Scientist: A tryptophan stands out at this site on a bacterial DUF2750 domain-containing protein, and the binder facing it is an antibody Fv.

Target: MSLPKQAIDSIVKLSAKERLDYSIKTISGIETLYLLDGKDDWICLQDDEGKEYLMIFPESEFAELALQWNPQALRIDEMELENFLEDTVPLMSESNIRLAIFPIDEKTETIILDPIEFAKMINDYFYEWYGDEFDLPYLLER

Starting binder: VH: QVQLVQSGAEVKKPGSSVKVSCKASGGSFRRGYVHWVRQAPGQGLEWIGRIIPRNGATNYNQKFKGRATITADKSTSTAYMELSSLRSEDTAVYYCARLDFEHFYQQYYWGQGTLVTVSS VL: QIQLTQSPSSLSASVGDRVTITCSASSSSIDFYWYQQKPGKAPKAWIYYVSILLSGVPSRFSGSGSGTDYTLTISSLQPEDFATYYCQQEDSRSLTFGGGTKVEIK

This is the structural model for those sequences.
């Protein structure tokens, strides 16, 4: 079931912090997030220093909008939250790839997070709102 | 789709207690949580408290602390709200509401309501 | 604990009128909602996250917020819109409703 256009129009106007809060709540609730997938790897943004940022989205409709300004992206990849936290977060951390949370275009400010900090935010949300948490060994060292 | 079925209407004397049940079907009972809300005749909505069924943690509106007790039974997917030392102003429709997620947004599903009448 | 002041407590309006309901919160949050309630029925979620209409809610409804001030607007009131509207805000430990606004036929 797709988001109504009115909802899309409202959500893209949220500030960077509001989009982070929305993403944490939404991803935690549906236990799913979205990535842009290319030929061989997920699509990352790259800054002038060559640092890479993996874009993540709370709904497929926003990932679809991001296809418009990411010409190397071929499709949207839907990922279960548990798999992201258990497998992707450690991989991104080891590779020094940070997360860009819910970017809406090339110009608008976007919150950038360390993958482990993102995982902690999700786990804290689960505990606080659901009384649940993921068993993530890498959070014990923090 | 989440469905919440509450116990039937009750008539109580002042000073007694009432326990209202709320049985959930559909969705995940373990990952959700349940609010209790009441509405006196002609009045607005008033939050009583909530429970997280997975771990039993509760939070109460300070107005009801000491009189309200919210519990849950995971095996039957049922939440309960008990209100003690009843007074005439406790006459209200009592609702349970459960947070659940549909694709891409959160919303509360509400029980049908339970009328509790407190009269001498 | 969150405090919400909703106004007006009631209003009278005709079909086709523009209706505005306001809600002032003690703190800002995207965990802010509007509910519609008709007599004898449980409340129905209407707008979530300040401004996002739930599925099936007519486009004549809109929500907005700035800082701690939130607004529900009906651009052209229809007969089915006569109801009581509640704002609601929550955090992880509590949930608060505004006092409600009854929208009545003039």
């Amino acid at each position: 079931m797709s988001l109504p256009k009115q909802a899309i129009d409202s959500i893209v106007k949220l500030s960077a912090k509001e989009r982070l809060d929305y993403s944490i709540k939404t991803i935690s609730g549906i236990e799913t997030l979205y990535l842009l997938d290319g030929k061989d790897d997920w699509i990352c943004l790259q800054d002038d220093e060559g640092k890479e940022y993996l874009m993540i989205f709370p709904e497929s409709e926003f990932a679809e909008l991001a296809l418009q300004w990411n010409p190397q992206a071929l499709r949207i990849d839907e990922m279960e939250l548990e798999n992201f936290l258990e497998d992707t977060v450690p991989l991104m951390s080891e590779s020094n790839i940070r997360l860009a949370i819910f970017p809406i275009d090339e110009k608008t400010e976007t919150i950038i997070l360390d993958p482990i900090e993102f995982a902690k935010m999700i786990n804290d949300y689960f505990y606080e709102w659901y009384g649940d948490e993921f068993d993530l060994p890498y959070l014990l060292e923090r | 789709q989440v469905q919440l079925v509450q116990s039937g209407a009750e008539v109580k004397k002042p000073g007694s207690s009432v326990k209202v049940s709320c049985k959930a079907s559909g969705g995940s009972f373990r990952r959700g949580y349940v609010h209790w809300v009441r509405q006196a005749p002609g009045q607005g909505l008033e939050w009583i408290g909530r429970i997280i069924p997975r771990n039993g943690a509760t939070n109460y509106n300070q107005k009801f602390k000491g009189r309200a007790t919210i519990t849950a039974d995971k095996s039957t997917s049922t939440a309960y709200m008990e209100l003690s030392s009843l007074r005439s102003e406790d006459t209200a429709v009592y609702y349970c509401a459960r947070l659940d997620f549909e694709h891409f947004y959160q919303q509360y599903y509400w029980g049908q309501g339970t009328l509790v009448t407190v009269s001498s | 604990q969150i405090q919400l002041t909703q106004s007006p407590s009631s209003l009278s309006a005709s079909v086709g009128d523009r209706v505005t309901i306001t809600c002032s919160a003690s703190s800002s949050s995207i965990d802010f909602y509007w509910y519609q309630q008709k007599p004898g029925k449980a409340p129905k979620a209407w707008i979530y996250y300040v401004s996002i209409l739930l599925s099936g809610v007519p486009s004549r409804f809109s929500g907005s917020g700035s800082g701690t001030d939130y607004t529900l607007t009906i651009s052209s009131l229809q007969p089915e819109d006569f109801a009581t509207y509640y704002c609601q805000q929550e955090d992880s430990r509590s949930l608060t409703f505004g006092g409600g606004t009854k929208v009545e036929i003039k």

Colleague: All structures and outcomes here come from computation, not experiment. Numbering is sequential along each chain, and residues without a heavy-chain or light-chain label, like that tryptophan, Trp129, are the target's. The parent sequence means the best design so far.

Scientist: Heavy-chain Arg54 forms a salt bridge with Asp132. Which binds more strongly, the heavy-chain Arg54→Tyr variant or the parent sequence?

Colleague: Neither; they are predicted to be equivalent, so the parent stays. Tyrosine lies against Gly131 and Asp132 and hydrogen-bonds to the latter, perhaps offsetting the lost charge pair.

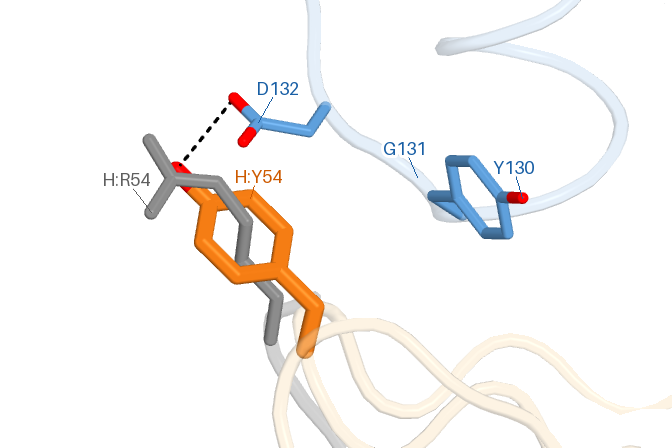
Heavy-chain Arg54→Tyr near Tyr130, Gly131 and Asp132, with the old side chain gray, the new orange and target residues blue. Each close-up shows one of several predicted models, with close polar atoms joined by dashes; the text follows the consensus of the predictions, so the two can differ.

Scientist: Which way does binding move with heavy-chain Arg54→Tyr + heavy-chain Phe104→Leu + light-chain Tyr49→Lys? The phenylalanine covers Met1 through Pro4, and the light-chain tyrosine meets Tyr22 and Lys25.

Colleague: Downward, by prediction, and the new contacts are uncertain. The first mutation is neutral alone, so suspicion falls on the others, perhaps on lysine repelling Lys25.

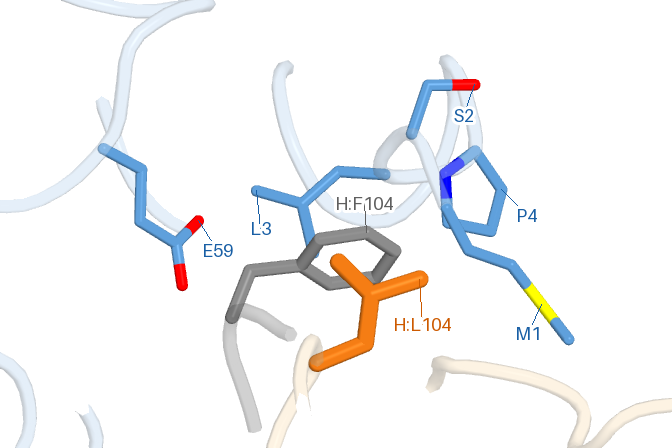
Heavy-chain Phe104→Leu with Met1 through Pro4 and Glu59.

Scientist: Is binding gained or reduced with heavy-chain Asn55→Tyr + light-chain Ile52→Tyr + light-chain Glu90→Gly? The asparagine grazes Gly131, the isoleucine meets Ala7 and Ile11, and the glutamate rests on Trp129.

Colleague: Greatly reduced, the predictions say, and no reliable arrangement emerges. Crowding by the tyrosines or lost support for Trp129 could be responsible.

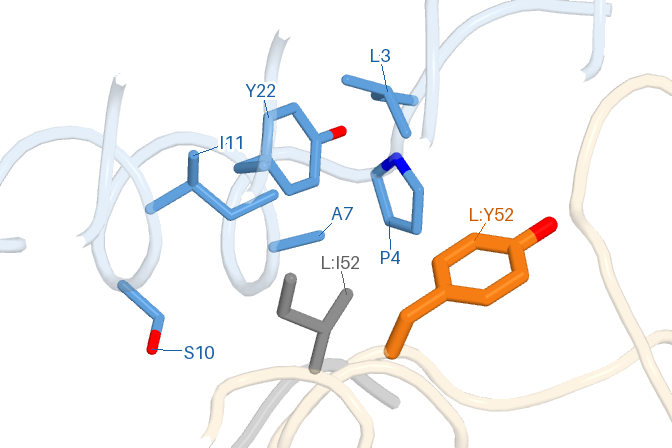
Light-chain Ile52→Tyr with Ala7, Ser10 and Ile11.

Scientist: If built, would heavy-chain Phe101→Lys + light-chain Asp31→Thr beat the parent sequence? The phenylalanine touches Gly29 and Tyr130, while the aspartate pairs with Lys25.

Colleague: Probably not; it is expected to fall short. Its placement is unresolved, but removing an aromatic contact and a salt bridge together is plausibly costly.

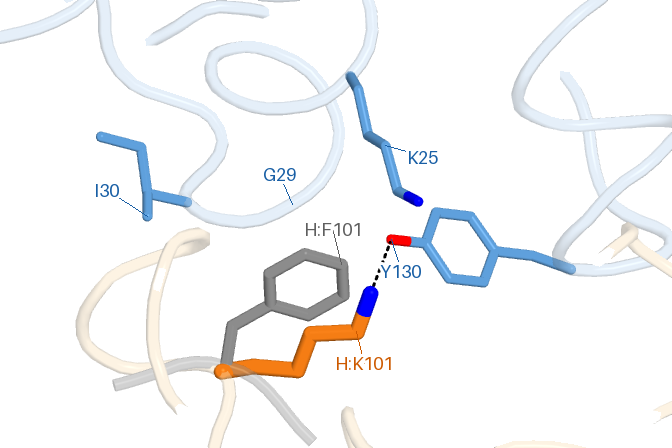
Heavy-chain Phe101→Lys with Lys25, Gly29, Ile30 and Tyr130.

Scientist: How would heavy-chain Tyr33→Phe change the interaction? That CDR-H1 tyrosine leans on Trp129.

Colleague: It is predicted to strengthen it, and this variant becomes the parent sequence. Phenylalanine still meets Trp129, while light-chain Asp31 loses some packing against Lys25. The contacts don't explain the gain, though a hydroxyl may be costly to bury here.

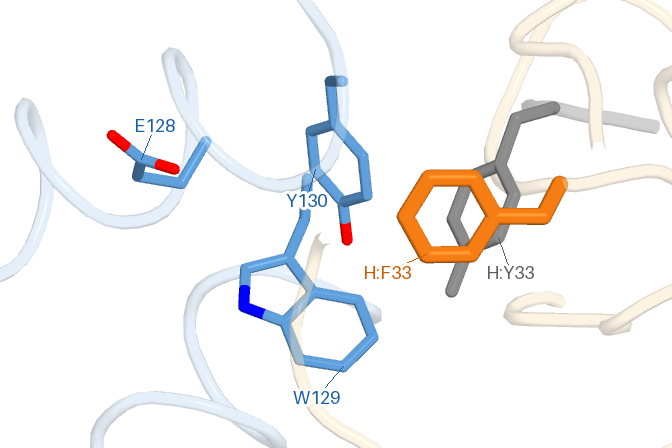
Heavy-chain Tyr33→Phe with Glu128, Trp129 and Tyr130.

Scientist: Does heavy-chain Ala57→Phe + heavy-chain Phe104→Gly + light-chain Ser92→Pro undermine what the parent does well? The alanine has no steady partner, the phenylalanine covers the target's N-terminus, and the serine touches Trp129 and hydrogen-bonds to Glu128.

Colleague: No, predicted binding improves, and all three carry forward. The new phenylalanine reaches Gly131, glycine only brushes Leu3 and Glu59, and proline sits against Glu128 and Trp129. Heavy-chain Phe101 trades Tyr130 for Lys25, and heavy-chain Tyr105 gains Ala7. Added packing or altered loop shapes may help, but no mutation is isolated.

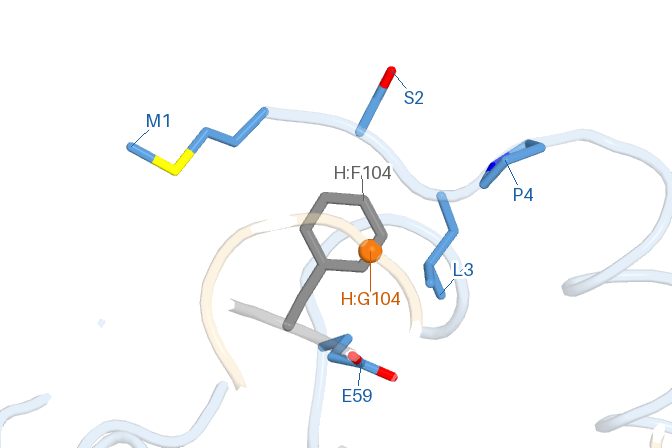
Heavy-chain Phe104→Gly with Met1 through Pro4 and Glu59.

Scientist: Rank heavy-chain Gly32→Asp + heavy-chain Phe33→Leu + heavy-chain Leu99→Phe against the parent sequence. The glycine lacks steady contact, the phenylalanine meets Trp129 and Tyr130, and the leucine skims Lys25.

Colleague: The variant appears stronger in the predictions and becomes the parent. Aspartate finds no partner, leucine keeps Trp129, and phenylalanine settles against Lys25. Heavy-chain Arg31 gains Gly29 and a salt bridge to Asp132, light-chain Asp31 gains Trp129, and light-chain Tyr33 loses its hydrogen bond to Lys25. Covering that lysine's hydrocarbon stem may contribute, though the credit belongs to the set.

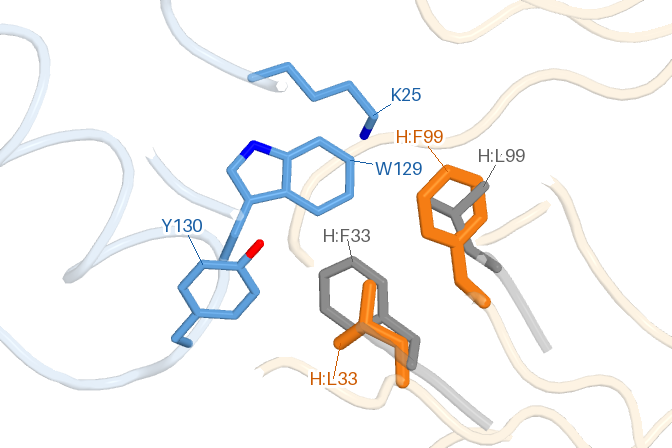
Heavy-chain Phe33→Leu + heavy-chain Leu99→Phe with Lys25, Trp129 and Tyr130.

Scientist: In which direction does heavy-chain Gly56→Asp + heavy-chain Gly104→His + light-chain Asp91→Ser move binding? The first glycine has no steady contact, the second grazes Met1, Leu3 and Glu59, and the aspartate brushes Trp129.

Colleague: No shift is predicted, so the parent stays. Histidine covers Met1, Leu3 and Pro4 and hydrogen-bonds to the Ser2 backbone, while the other two remain peripheral. The target's N-terminus may be too mobile to reward contact.

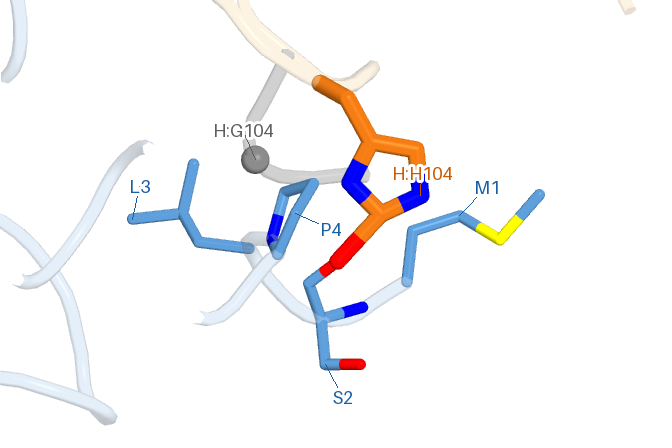
Heavy-chain Gly104→His with Met1 through Pro4, the old binder overlaid on the new pose.

Scientist: Is binding gained or reduced with light-chain Tyr49→Met, where the ring lies against Tyr22 and Lys25?

Colleague: Neither; computed binding is about unchanged, and tyrosine stays. Methionine keeps both contacts, and light-chain Tyr33 regains its hydrogen bond to Lys25. Uncharged bulk may be enough here.

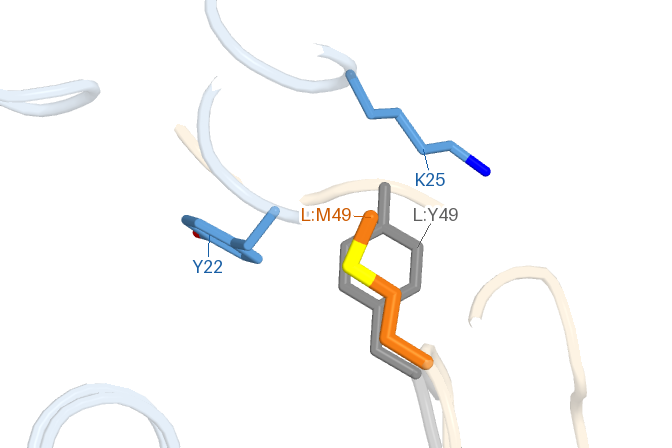
Light-chain Tyr49→Met with Tyr22 and Lys25.

Scientist: Would heavy-chain Phe99→Arg + light-chain Asp31→Leu, once built, beat the parent sequence? Both old residues touch Lys25, and the aspartate also salt-bridges it and meets Trp129.

Colleague: Probably not; it is predicted to fall far short. Arginine leaves Lys25 and merely grazes Trp129, while leucine keeps the packing without the salt bridge. Heavy-chain Phe101 loses Lys25 and Ile30, and heavy-chain Gln106 its hydrogen bond to Tyr22. Removing a negative charge and adding a positive one likely makes a poor home for the lysine.

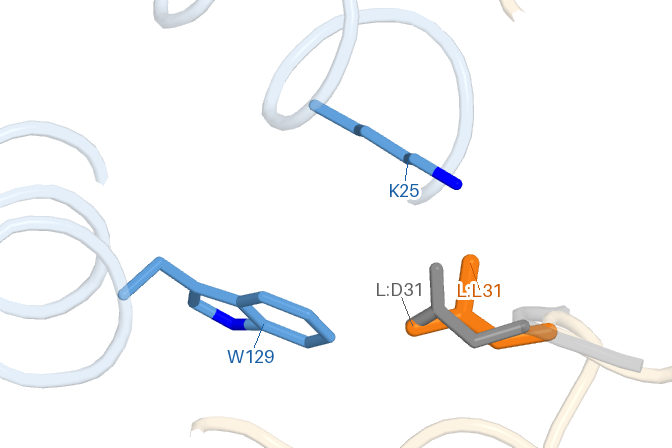
Light-chain Asp31→Leu with Lys25 and Trp129.

Scientist: How would heavy-chain Gly104→His + heavy-chain Tyr105→Asp change the interaction? The glycine skims Met1, Leu3 and Glu59, and the tyrosine rests on Met1 and Pro4.

Colleague: Little change is expected, and neither is kept. Histidine meets Leu3 and Ile30 and hydrogen-bonds to Glu59, but aspartate has no steady partner. The effects may cancel, or both may be small.

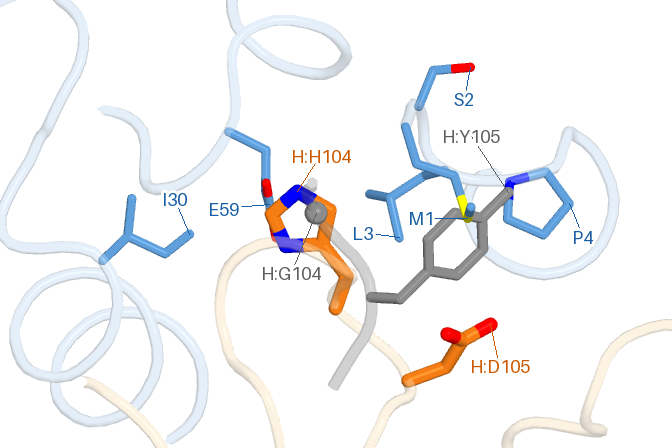
Heavy-chain Gly104→His + heavy-chain Tyr105→Asp with Met1 through Pro4, Ile30 and Glu59.

Scientist: Does light-chain Ile52→Val + light-chain Leu53→Val undermine the parent sequence? In CDR-L2, the isoleucine touches Ala7, Ser10 and Ile11, and the leucine touches Gln6.

Colleague: No, it builds on it in the predictions, and both carry forward. The first valine keeps Ser10 and Ile11, and the second only brushes Gln6 and Ser10. Thinner contacts don't explain the gain, though smaller side chains may fit this helix more comfortably.

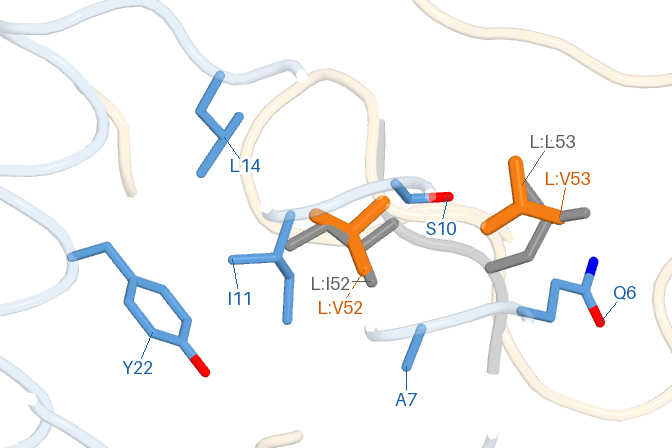
Light-chain Ile52→Val + light-chain Leu53→Val with Gln6, Ala7, Ser10 and Ile11.

Scientist: Heavy-chain Ile52, in CDR-H2, rests on Tyr130. How does heavy-chain Ile52→Val rank against the parent?

Colleague: The variant is modelled as stronger and becomes the parent sequence. Valine keeps Tyr130, heavy-chain Leu33 and heavy-chain Phe57 gain contact with Trp129, and heavy-chain Arg54 pairs with Glu31. Trimming a methyl group may let the neighbours settle closer.

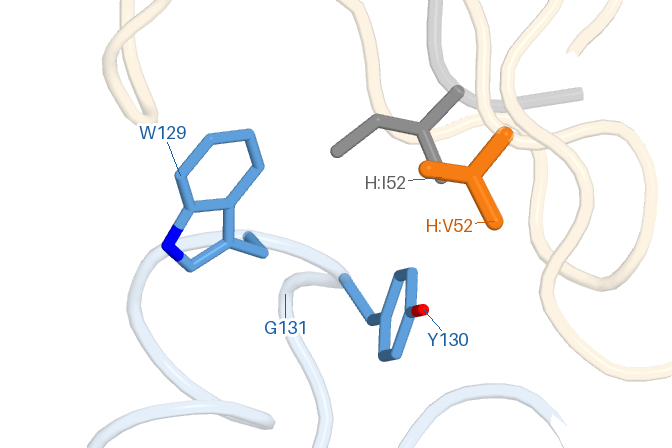
Heavy-chain Ile52→Val with Trp129, Tyr130 and Gly131.

Scientist: Which way does binding go with heavy-chain Leu33→Phe + heavy-chain Phe57→Tyr + heavy-chain Tyr105→Asp? The first two touch Trp129 and Tyr130, the second also Gly131, and the third meets Pro4 and Ala7.

Colleague: Neither way, as computed, so the parent stays. Both new rings preserve the packing, while aspartate keeps only Pro4. Hydrogen bonds appear at Glu59 and Gln6 and vanish at the Trp129 and Gly131 backbones, possibly an even trade.

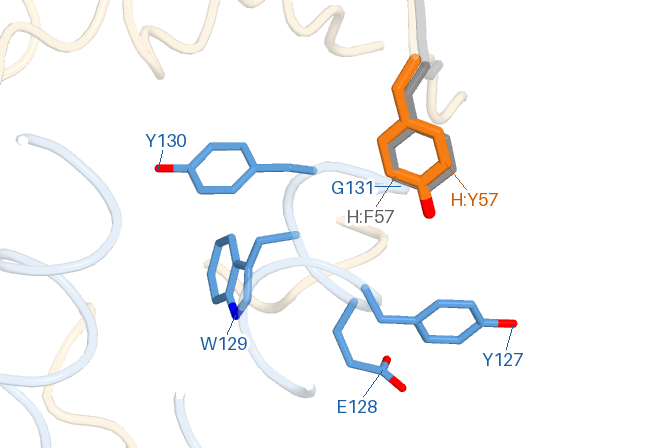
Heavy-chain Phe57→Tyr with Tyr127 through Gly131.

Scientist: Is binding gained or reduced with light-chain Ser51→Leu + light-chain Val53→Leu? The serine grazes Leu14, and the valine Gln6 and Ser10.

Colleague: Predicted binding holds level, and neither is adopted. The first leucine engages Ser10 and Leu14, and the second hardly reaches Gln6. Light-chain Ile30 swaps Tyr22 for Leu14, so packing may simply be redistributed.

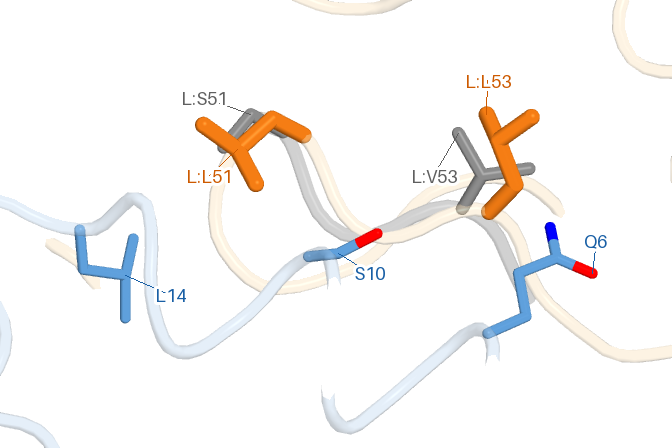
Light-chain Ser51→Leu + light-chain Val53→Leu with Gln6, Ser10 and Leu14.

Scientist: If made, would heavy-chain Arg31→Leu + heavy-chain Leu33→Gly + light-chain Val53→Tyr beat the parent sequence? The arginine salt-bridges Glu31 and Asp132 and touches Gly29, Phe126 and Tyr130. The leucine covers Trp129 and Tyr130, and the valine skims Gln6 and Ser10.

Colleague: Probably not; weaker binding is predicted. The new leucine meets Glu31, Phe126 and Tyr130 without salt bridges, glycine loses contact, and tyrosine brushes Ala7 and Ser10. Lost charge pairing and packing probably outweigh a new bridge from light-chain Glu90 to Lys25.

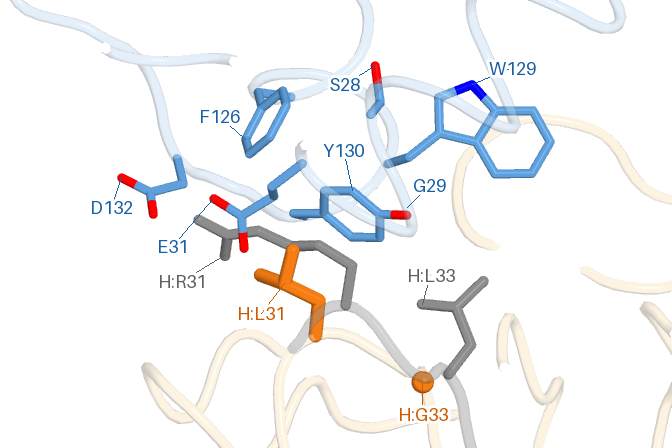
Heavy-chain Arg31→Leu + heavy-chain Leu33→Gly with Glu31, Phe126, Trp129, Tyr130 and Asp132.

Scientist: How would heavy-chain Asp100→Val change the interaction? That CDR-H3 aspartate makes no steady target contact.

Colleague: It likely wouldn't, by prediction, so aspartate stays. Valine also lacks a partner. Heavy-chain His103 gains packing and a hydrogen bond with Tyr34, perhaps balancing contacts lost at Trp129, Thr26 and Ala7.

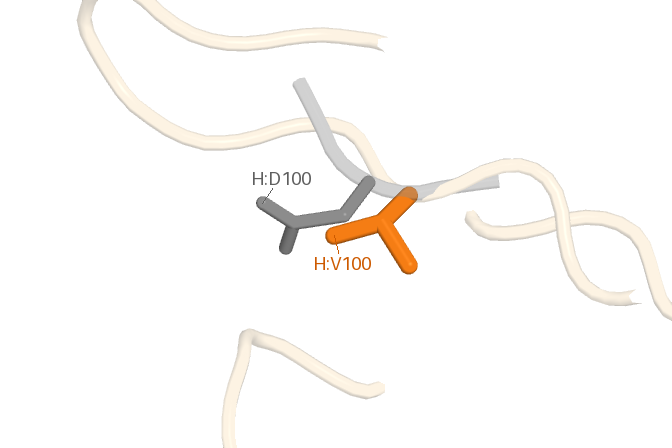
Heavy-chain Asp100→Val, with no target residue close enough to draw.

Scientist: Which design is best overall?

Colleague: The one carrying heavy-chain Gly32→Asp + Tyr33→Leu + Ile52→Val + Ala57→Phe + Leu99→Phe + Phe104→Gly, and light-chain Ile52→Val + Leu53→Val + Ser92→Pro. It is predicted to bind far better than the start, with a confidently modelled interface.

Its sequence: VH: QVQLVQSGAEVKKPGSSVKVSCKASGGSFRRDLVHWVRQAPGQGLEWIGRIVPRNGFTNYNQKFKGRATITADKSTSTAYMELSSLRSEDTAVYYCARFDFEHGYQQYYWGQGTLVTVSS VL: QIQLTQSPSSLSASVGDRVTITCSASSSSIDFYWYQQKPGKAPKAWIYYVSVVLSGVPSRFSGSGSGTDYTLTISSLQPEDFATYYCQQEDPRSLTFGGGTKVEIK

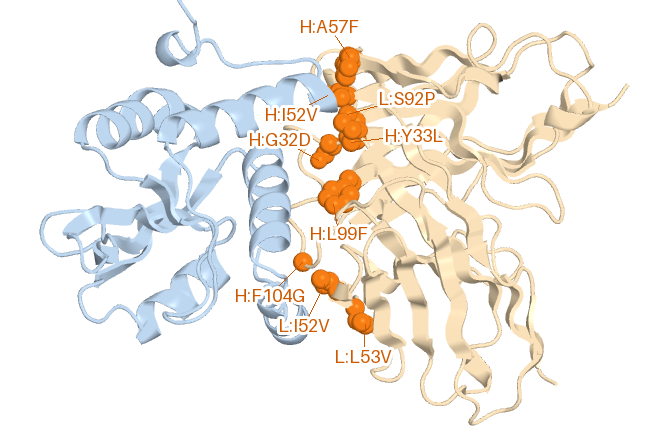
The whole final complex, target pale blue and binder pale orange, with side chains that differ from the start as orange spheres.

Scientist: What does this target want from a binder?

Colleague: The predictions favor nonpolar cover around Trp129 and Tyr130, from heavy-chain Leu33, heavy-chain Val52, heavy-chain Phe57 and light-chain Pro92. They favor surrounding Lys25 with heavy-chain Phe99, heavy-chain Phe101 and tyrosine or methionine at light-chain 49, with light-chain Asp31 answering its charge. Heavy-chain Arg31 supplies the positive partner for Glu31 and Asp132, and compact valines at light-chain 52 and 53 suit the first helix.

Extra contact with the N-terminus earns little predicted binding. The setbacks all involve combined mutations, so blame is tentative, but they argue against placing positive charge near Lys25, removing those salt bridges, or cutting the side chains against Trp129 down to glycine.